# Binder edits against a Bacteroidota nucleotidyl transferase domain

The target is a polymerase nucleotidyl transferase domain-containing protein from Bacteroidota, possibly a single domain of it.

Target sequence: MKEIQKHQEDIVAACKKYKVSSLYAFGSVTREDFSKQSSDIDLLVVFQPIDLLDYSDNYFDLLFVLQGIFNRKVDLVTEKSLKNPYFIEEINKTKQLIYAEAS

Starting minibinder sequence: MSRDLREELRAALERAYRRAEESYERADDEAAQRFYNSVIEAFGIALRAVDGGSEEDLIRMARRMRDFPRADAASEFMREQEEVFEELLRSR

Folding the sequences together gives this model.
Amino acid sequence: MKEIQKHQEDIVAACKKYKVSSLYAFGSVTREDFSKQSSDIDLLVVFQPIDLLDYSDNYFDLLFVLQGIFNRKVDLVTEKSLKNPYFIEEINKTKQLIYAEAS
Amino acid sequence: MSRDLREELRAALERAYRRAEESYERADDEAAQRFYNSVIEAFGIALRAVDGGSEEDLIRMARRMRDFPRADAASEFMREQEEVFEELLRSR
């Protein structure tokens, strides 16, 4: 989580720009065994209600921006794509909130 | 014969999506599995949106597919995809 916290302001700005409802970290970035030099960043995103074309645009723009922020590969996962029950269980066990839109 | 950008893009997305699924099933390390899962996710999102956009939206989508982030574990796959989407864009 320290790697996430270093960039908190930039991440929040990106989330607001691309209409994110919530963003979570999961996997190795949440653990002590995270390698700052080699580990990918695993993120789960939930977007605000937007149409499919905007969803596609915002997904990719957010992905590219986050890779720039972290200077490494980001795996950006959505709830709609979660089909594998083992993967879903792993995410739910480890996920930690990074951003939530103000209500 | 000139092909519709939407039809060409849909076909390219479907092929890449299926190849990513196959590669995910065959992957023998975590880095490769995570990469192919990210391709399945991203290209699946684009595939769901391809029917709703204007030609400008489709060109933008094709550029994003061409420029999709690379991973060392799947560099050959990404090189192939870059070539596919580059060729699709070249005719535009």

All structures and effects on binding come from a structure prediction model, so they are plausible estimates rather than measurements.

## Helix 2 and the end of helix 3

The first variant, p.Ser38Trp, replaces a serine in binder helix 2 that only grazes target Asp75. Predicted affinity is essentially unchanged, and the starting design remains the incumbent. The tryptophan lies against target Leu63, Val74 and Asp75 and hydrogen-bonds to Tyr59 and the Leu76 backbone. Binder Ala46 gains contact with target Phe60, but binder Glu41 leaves target Tyr59 and binder Pro69 leaves target Phe64, so gains and losses may cancel.

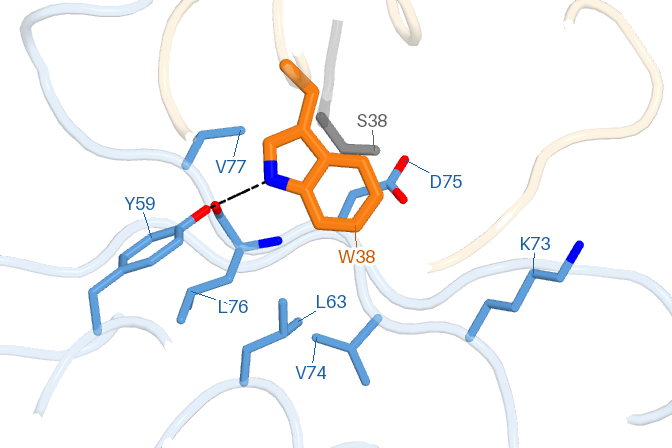
The p.Ser38Trp edit, with the old side chain in gray, the new one in orange and target residues, including Tyr59, Leu63 and Asp75, in blue. Here and below, any dashes link polar atoms that lie close in one sampled model; the text counts only contacts that most of the models share.

In binder helix 3, p.Asp67Ser changes a residue that brushes target Phe64. The calculation disfavors it. The serine makes no lasting contact and the binder shifts, separating its Glu41 from target Val77 and its Pro69 from target Leu63. The aspartate's marginal contact does not explain this movement.

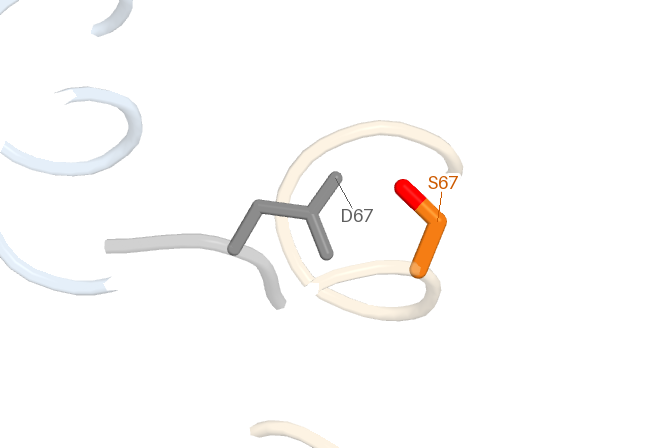
The p.Asp67Ser edit, with the old binder overlaid on the new pose and no target residue near enough to draw.

The next variant combines p.Ala42Ser and p.Arg64Asn. Binder Ala42 rests on target Tyr59 and Phe60, while binder Arg64 lies along target Asp57, Phe60 and Phe64 and forms salt bridges with Asp57 and Asp61. Predicted affinity decreases. Ser42 keeps Phe60 and hydrogen-bonds to Tyr59, which binder Glu41 no longer touches, and Asn64 retains only Phe60. The missing salt bridges are a likely cause, though the edits are not separated.

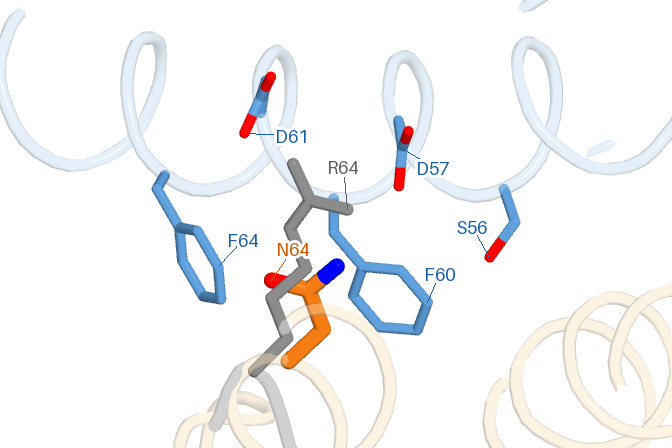
The p.Arg64Asn edit beside target Asp57, Phe60, Asp61 and Phe64.

The p.Glu41Ile edit removes a helix 2 glutamate that lies against target Tyr59, Val77, Thr78 and Ser81 and hydrogen-bonds to the last two. It is predicted to strengthen binding greatly, and this variant becomes the incumbent. Ile41 gives up the hydrogen bonds but keeps Tyr59, Val77 and Ser81, and binder Ala46 now meets target Phe60. Burying a carboxylate means stripping away its water, so a hydrocarbon side chain probably suits this tyrosine and valine surface better.

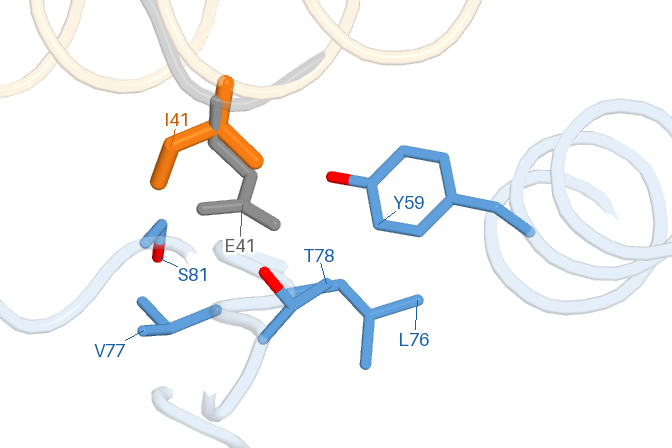
The p.Glu41Ile edit among target Tyr59, Val77, Thr78 and Ser81.

## The surface around target Asp57 and Phe60

Another variant pairs p.Ala42Ser, at the alanine on target Tyr59 and Phe60, with p.Arg60His, at a helix 3 arginine that forms a salt bridge with target Asp57. It comes out far behind in the prediction. The model cannot place this binder reliably, so its contacts are unknown. A shorter, mostly neutral histidine would be a poor partner for the aspartate, but the serine may share responsibility.

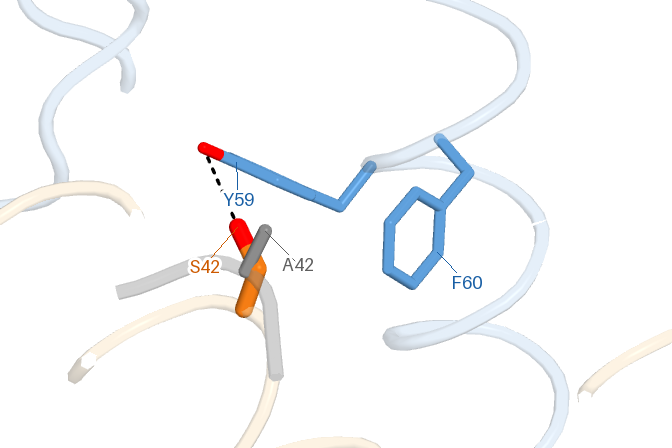
The p.Ala42Ser edit with target Tyr59 and Phe60.

The edits p.Leu5Phe and p.Arg64Lys change a helix 1 leucine with no lasting target contact and the arginine that bridges target Asp57 and Asp61. Predicted affinity increases, and the new incumbent carries both alongside Ile41. Phe5 stays out of the interface. Lys64 preserves the salt bridges and the contact with target Phe60 and Phe64, and adds a hydrogen bond to the backbone of target Asp57. That bond may help, but an indirect contribution from Phe5 cannot be excluded.

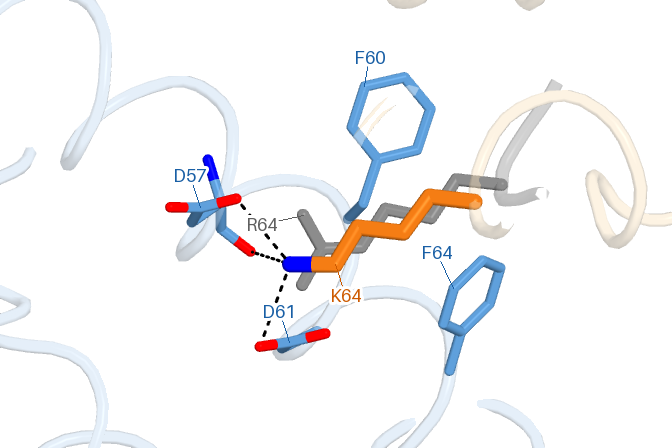
The p.Arg64Lys edit with target Asp57, Phe60, Asp61 and Phe64.

With p.Lys64Glu, the lysine spanning these aspartates and phenylalanines takes the opposite charge. The edit is predicted to diminish binding. Glu64 still touches both rings but brings a negative charge to target Asp57 and Asp61, and the binder's own Asp57 also ends up near target Asp57. Repulsion presumably replaces attraction.

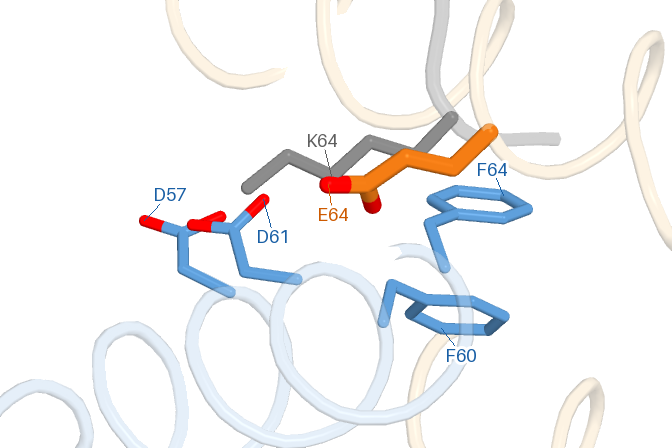
The p.Lys64Glu edit near target Asp57, Asp61, Phe60 and Phe64.

In helix 2, p.Ala42Gly and p.Arg48Asp alter the alanine against target Tyr59 and Phe60 and an arginine that skims target Leu52. The prediction is about level with the incumbent, which is retained. Gly42 has only faint contact with the rings, Asp48 remains peripheral, and binder Phe68 loses target Leu63. Unless the edits offset each other, neither the alanine's methyl group nor the arginine's charge seems essential.

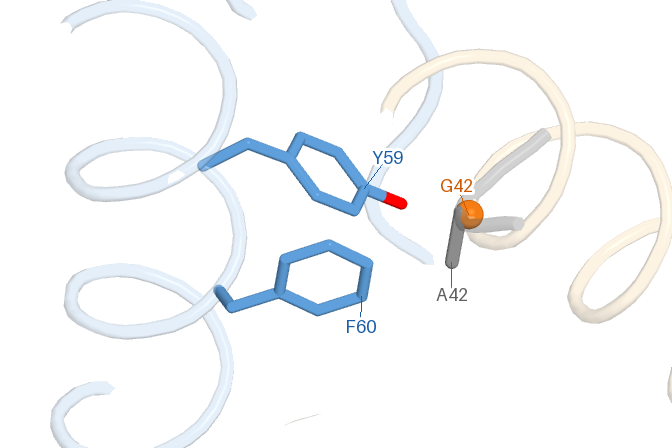
The p.Ala42Gly edit opposite target Tyr59 and Phe60.

Together, p.Arg60Gln and p.Lys64Glu replace both binder residues that pair with target Asp57, the lysine also pairing with Asp61. Predicted affinity decreases sharply, and no dependable binding arrangement emerges. The setback exceeds that of p.Lys64Glu alone, suggesting that Arg60 makes its own contribution, at least once the lysine is gone.

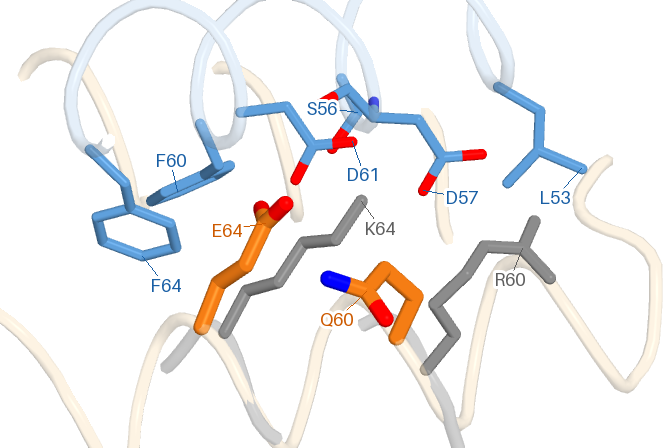
The p.Arg60Gln and p.Lys64Glu edits overlaid on the earlier design's pose, with target Leu53, Asp57, Phe60 and Asp61.

## The edges near target Asp75 and Phe64

The p.Ser38Arg edit lengthens a residue in marginal contact with target Lys73 and Asp75. The calculation shows no clear preference, so the serine stays. Arg38 forms salt bridges with target Asp40 and Asp75 and leans on Lys73. Binder Arg34 already pairs with these aspartates, which may leave little for another positive charge to gain.

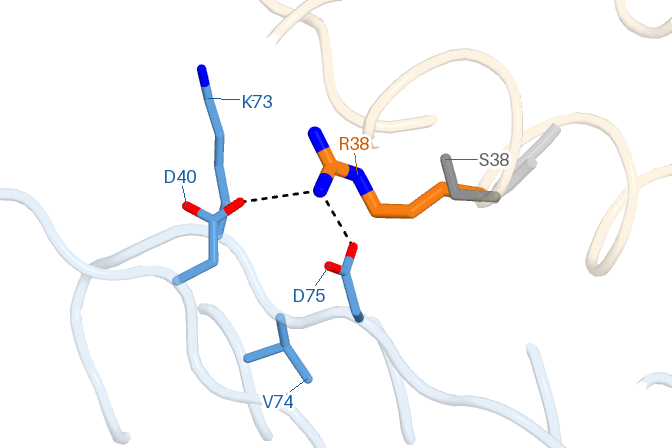
The p.Ser38Arg edit with target Asp40, Lys73 and Asp75.

At the aspartate that grazes target Phe64, p.Asp67Arg reverses the charge. Predicted binding holds roughly steady, and the edit is not kept. Arg67 is just as peripheral, while binder Lys64 loses its backbone hydrogen bond and binder Pro69 leaves target Phe64. The earlier serine result is therefore unlikely to reflect a simple need for negative charge.

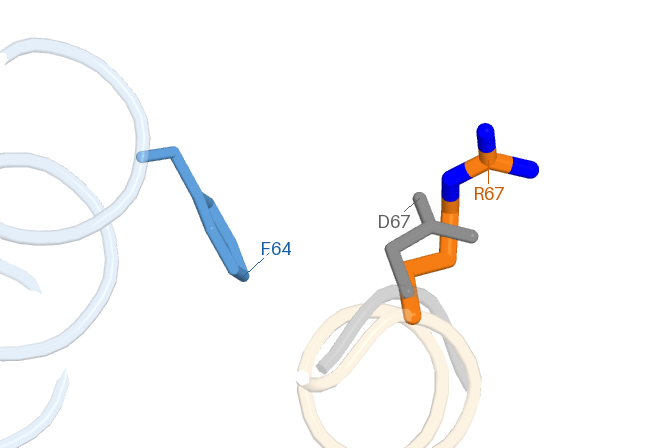
The p.Asp67Arg edit beside target Phe64.

## The target helices from Leu52 to Phe64

The edits p.Arg60Tyr and p.Lys64Phe put aromatic rings in place of the side chains that pair with target Asp57 and Asp61. This variant is strongly disfavored by the calculation. Its position on the target is too uncertain to assign contacts. Although target phenylalanines are nearby, neutral rings probably cannot replace the charged partners of the aspartates.

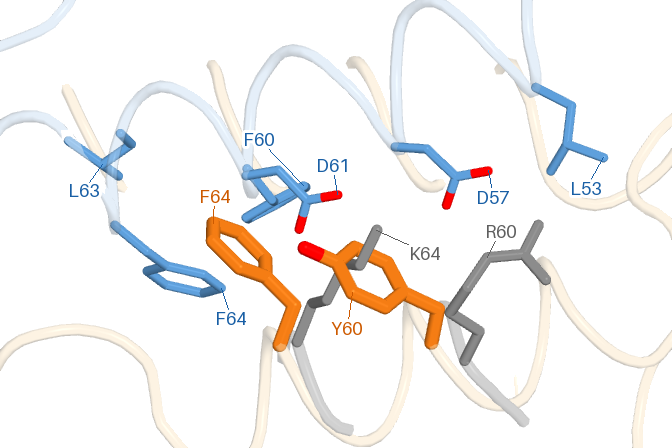
The p.Arg60Tyr and p.Lys64Phe edits overlaid on the earlier design's pose, with target Asp57, Phe60, Asp61 and Phe64.

A conservative pair follows, p.Ile45Val and p.Asp57Glu. Binder Ile45 sits against target Tyr55, Ser56 and Tyr59, and binder Asp57 against target Leu53. The pair is predicted to weaken binding. Both new residues keep the same partners, although binder Lys64 loses its backbone hydrogen bond. Valine may fill the site less fully, or glutamate may fit less well, but the contacts do not settle the cause.

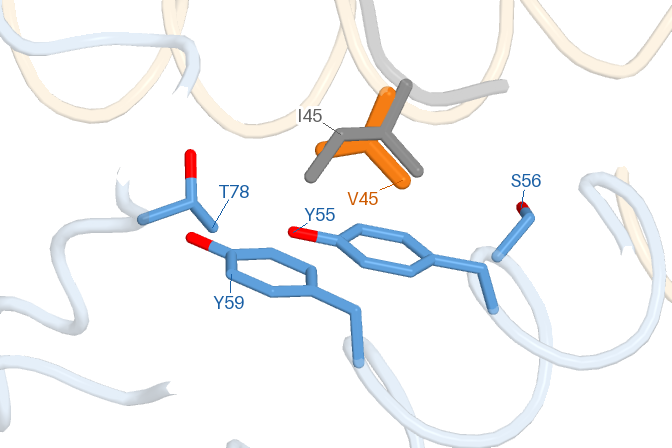
The p.Ile45Val edit with target Tyr55, Ser56 and Tyr59.

In the loop between binder helices 2 and 3, p.Gly52Arg adds a side chain where there is no consistent target contact. Predicted affinity hardly moves, and the incumbent stands. Arg52 reaches target Leu52, but this contact at the rim is probably too exposed to add much.

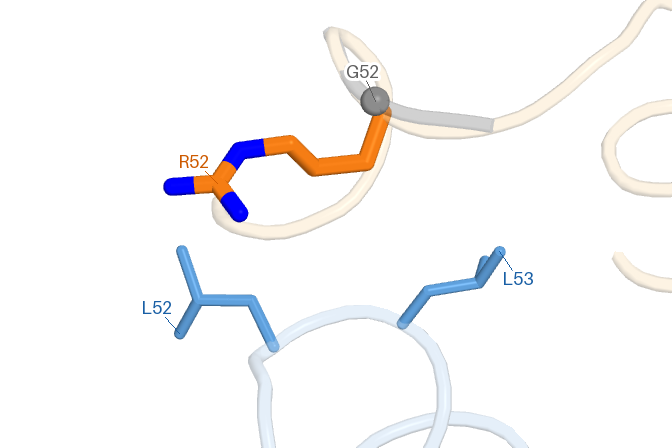
The p.Gly52Arg edit near target Leu52 and Leu53.

The p.Lys64Leu edit substitutes a purely hydrophobic residue for the lysine that touches target Asp57, Asp61, Phe60 and Phe64. A large decrease in predicted affinity follows. Leu64 keeps the rings but loses the polar interactions, and binder Phe68 and Pro69 both part from target Leu63. Leucine fares worse than glutamate, so charge is unlikely to be the whole explanation, and the disturbed loop may add to the cost.

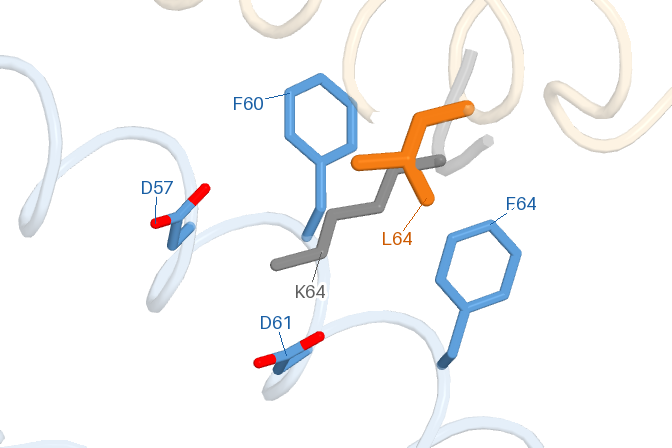
The p.Lys64Leu edit with target Asp57, Phe60, Asp61 and Phe64.

Next, p.Arg48Leu changes the arginine at the fringe of target Leu52, and p.Lys64Gln changes the lysine that bridges target Asp57 and Asp61. The variant comes out behind in the prediction. Leu48 remains marginal, Gln64 keeps only the phenylalanine contacts, and binder Asp57 approaches the like-charged target Asp57. The glutamine is not tested alone, but the result fits a need for positive charge at binder position 64.

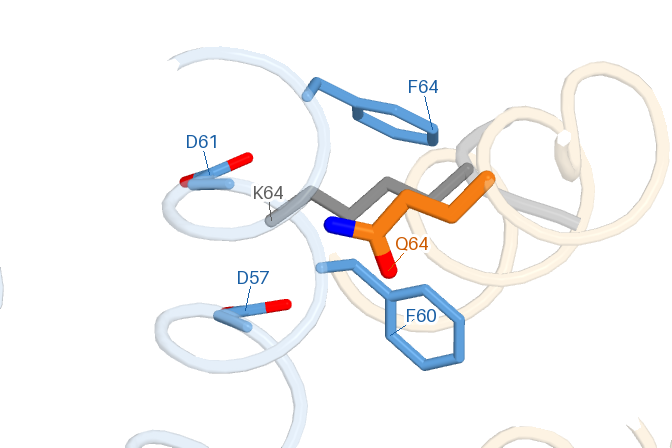
The p.Lys64Gln edit with target Asp57, Phe60, Asp61 and Phe64.

## The loop after helix 3 and the surface near target Lys73

The p.Phe68Trp edit enlarges a binder loop residue that rests on target Phe60 and Leu63. It is predicted to diminish binding. Trp68 keeps those partners, but binder Arg34 loses its salt bridge with target Asp40 and binder Lys64 leaves target Phe64. The bulkier ring may push neighboring parts of the interface out of place.

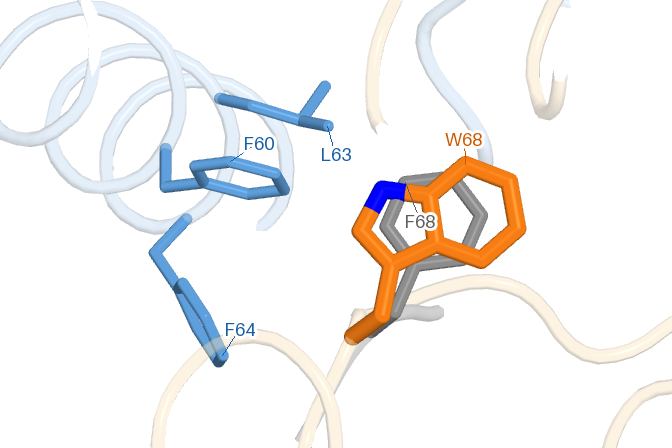
The p.Phe68Trp edit against target Phe60, Leu63 and Phe64.

The edits p.Phe35Asp, in helix 2, and p.Arg70Glu, in the loop, put acids at positions that lightly touch target Lys73. The calculation neither favors nor disfavors the pair, and it is not adopted. Asp35 forms a salt bridge with Lys73, while Glu70 stays marginal. Binder Tyr24 and Ser38 gain hydrogen bonds to target Asn84 and Asp75, respectively. However, Asp35 also lies near the negative target Asp40, which loses its bridge to binder Arg34, so the effects plausibly balance.

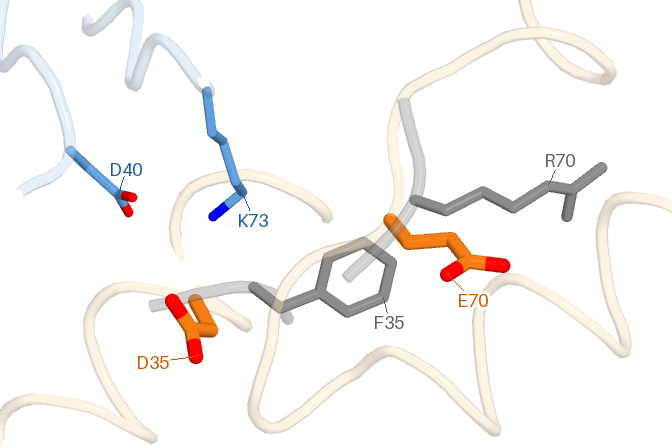
The p.Phe35Asp and p.Arg70Glu edits with target Asp40 and Lys73.

## What the target wants from a binder

The best design carries p.Leu5Phe, p.Glu41Ile and p.Arg64Lys. It comes out far ahead of the start in the prediction, with a confidently modelled interface.

Final sequence: MSRDFREELRAALERAYRRAEESYERADDEAAQRFYNSVIIAFGIALRAVDGGSEEDLIRMARKMRDFPRADAASEFMREQEEVFEELLRSR

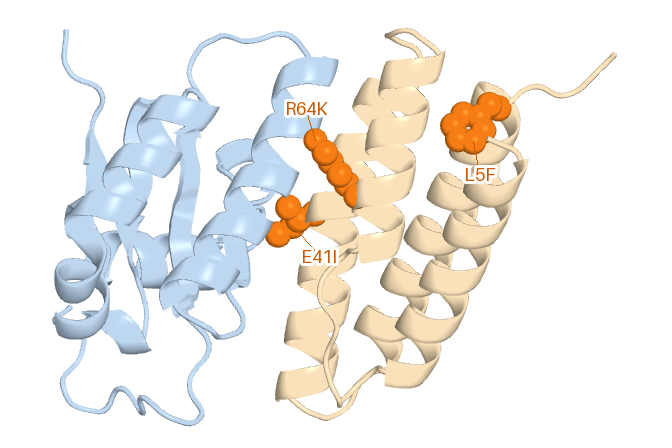
The whole final complex, with the target in pale blue, the binder in pale orange and the side chains that differ from the start as orange spheres.

The predictions favor a hydrophobic center flanked by positive charges. Isoleucine at binder position 41, against target Tyr59, Val77 and Ser81, gives the largest predicted gain. Binder Ala42, Ile45, Ala46, Ala49, Met65, Phe68 and Pro69 extend the nonpolar contact along the target helices from Leu52 to Gln67, although several are never varied.

Binder position 64 is best served by a long, positive side chain, lysine or arginine, that crosses target Phe60 and Phe64 and pairs with Asp57 and Asp61. Arg60 also appears worth keeping, since every variant lacking it falls far behind, though each carries another edit. Binder Arg34 pairs with target Asp40, Asp42 and Asp75, but its importance is not tested directly.

The predictions argue against neutral or acidic residues at binder position 64, tryptophan at 68, serine at 67, and valine at 45 combined with glutamate at 57. New contacts at positions 35, 38 and 52 bring no clear predicted benefit, so matching the chemistry at the center appears to matter more than enlarging the interface.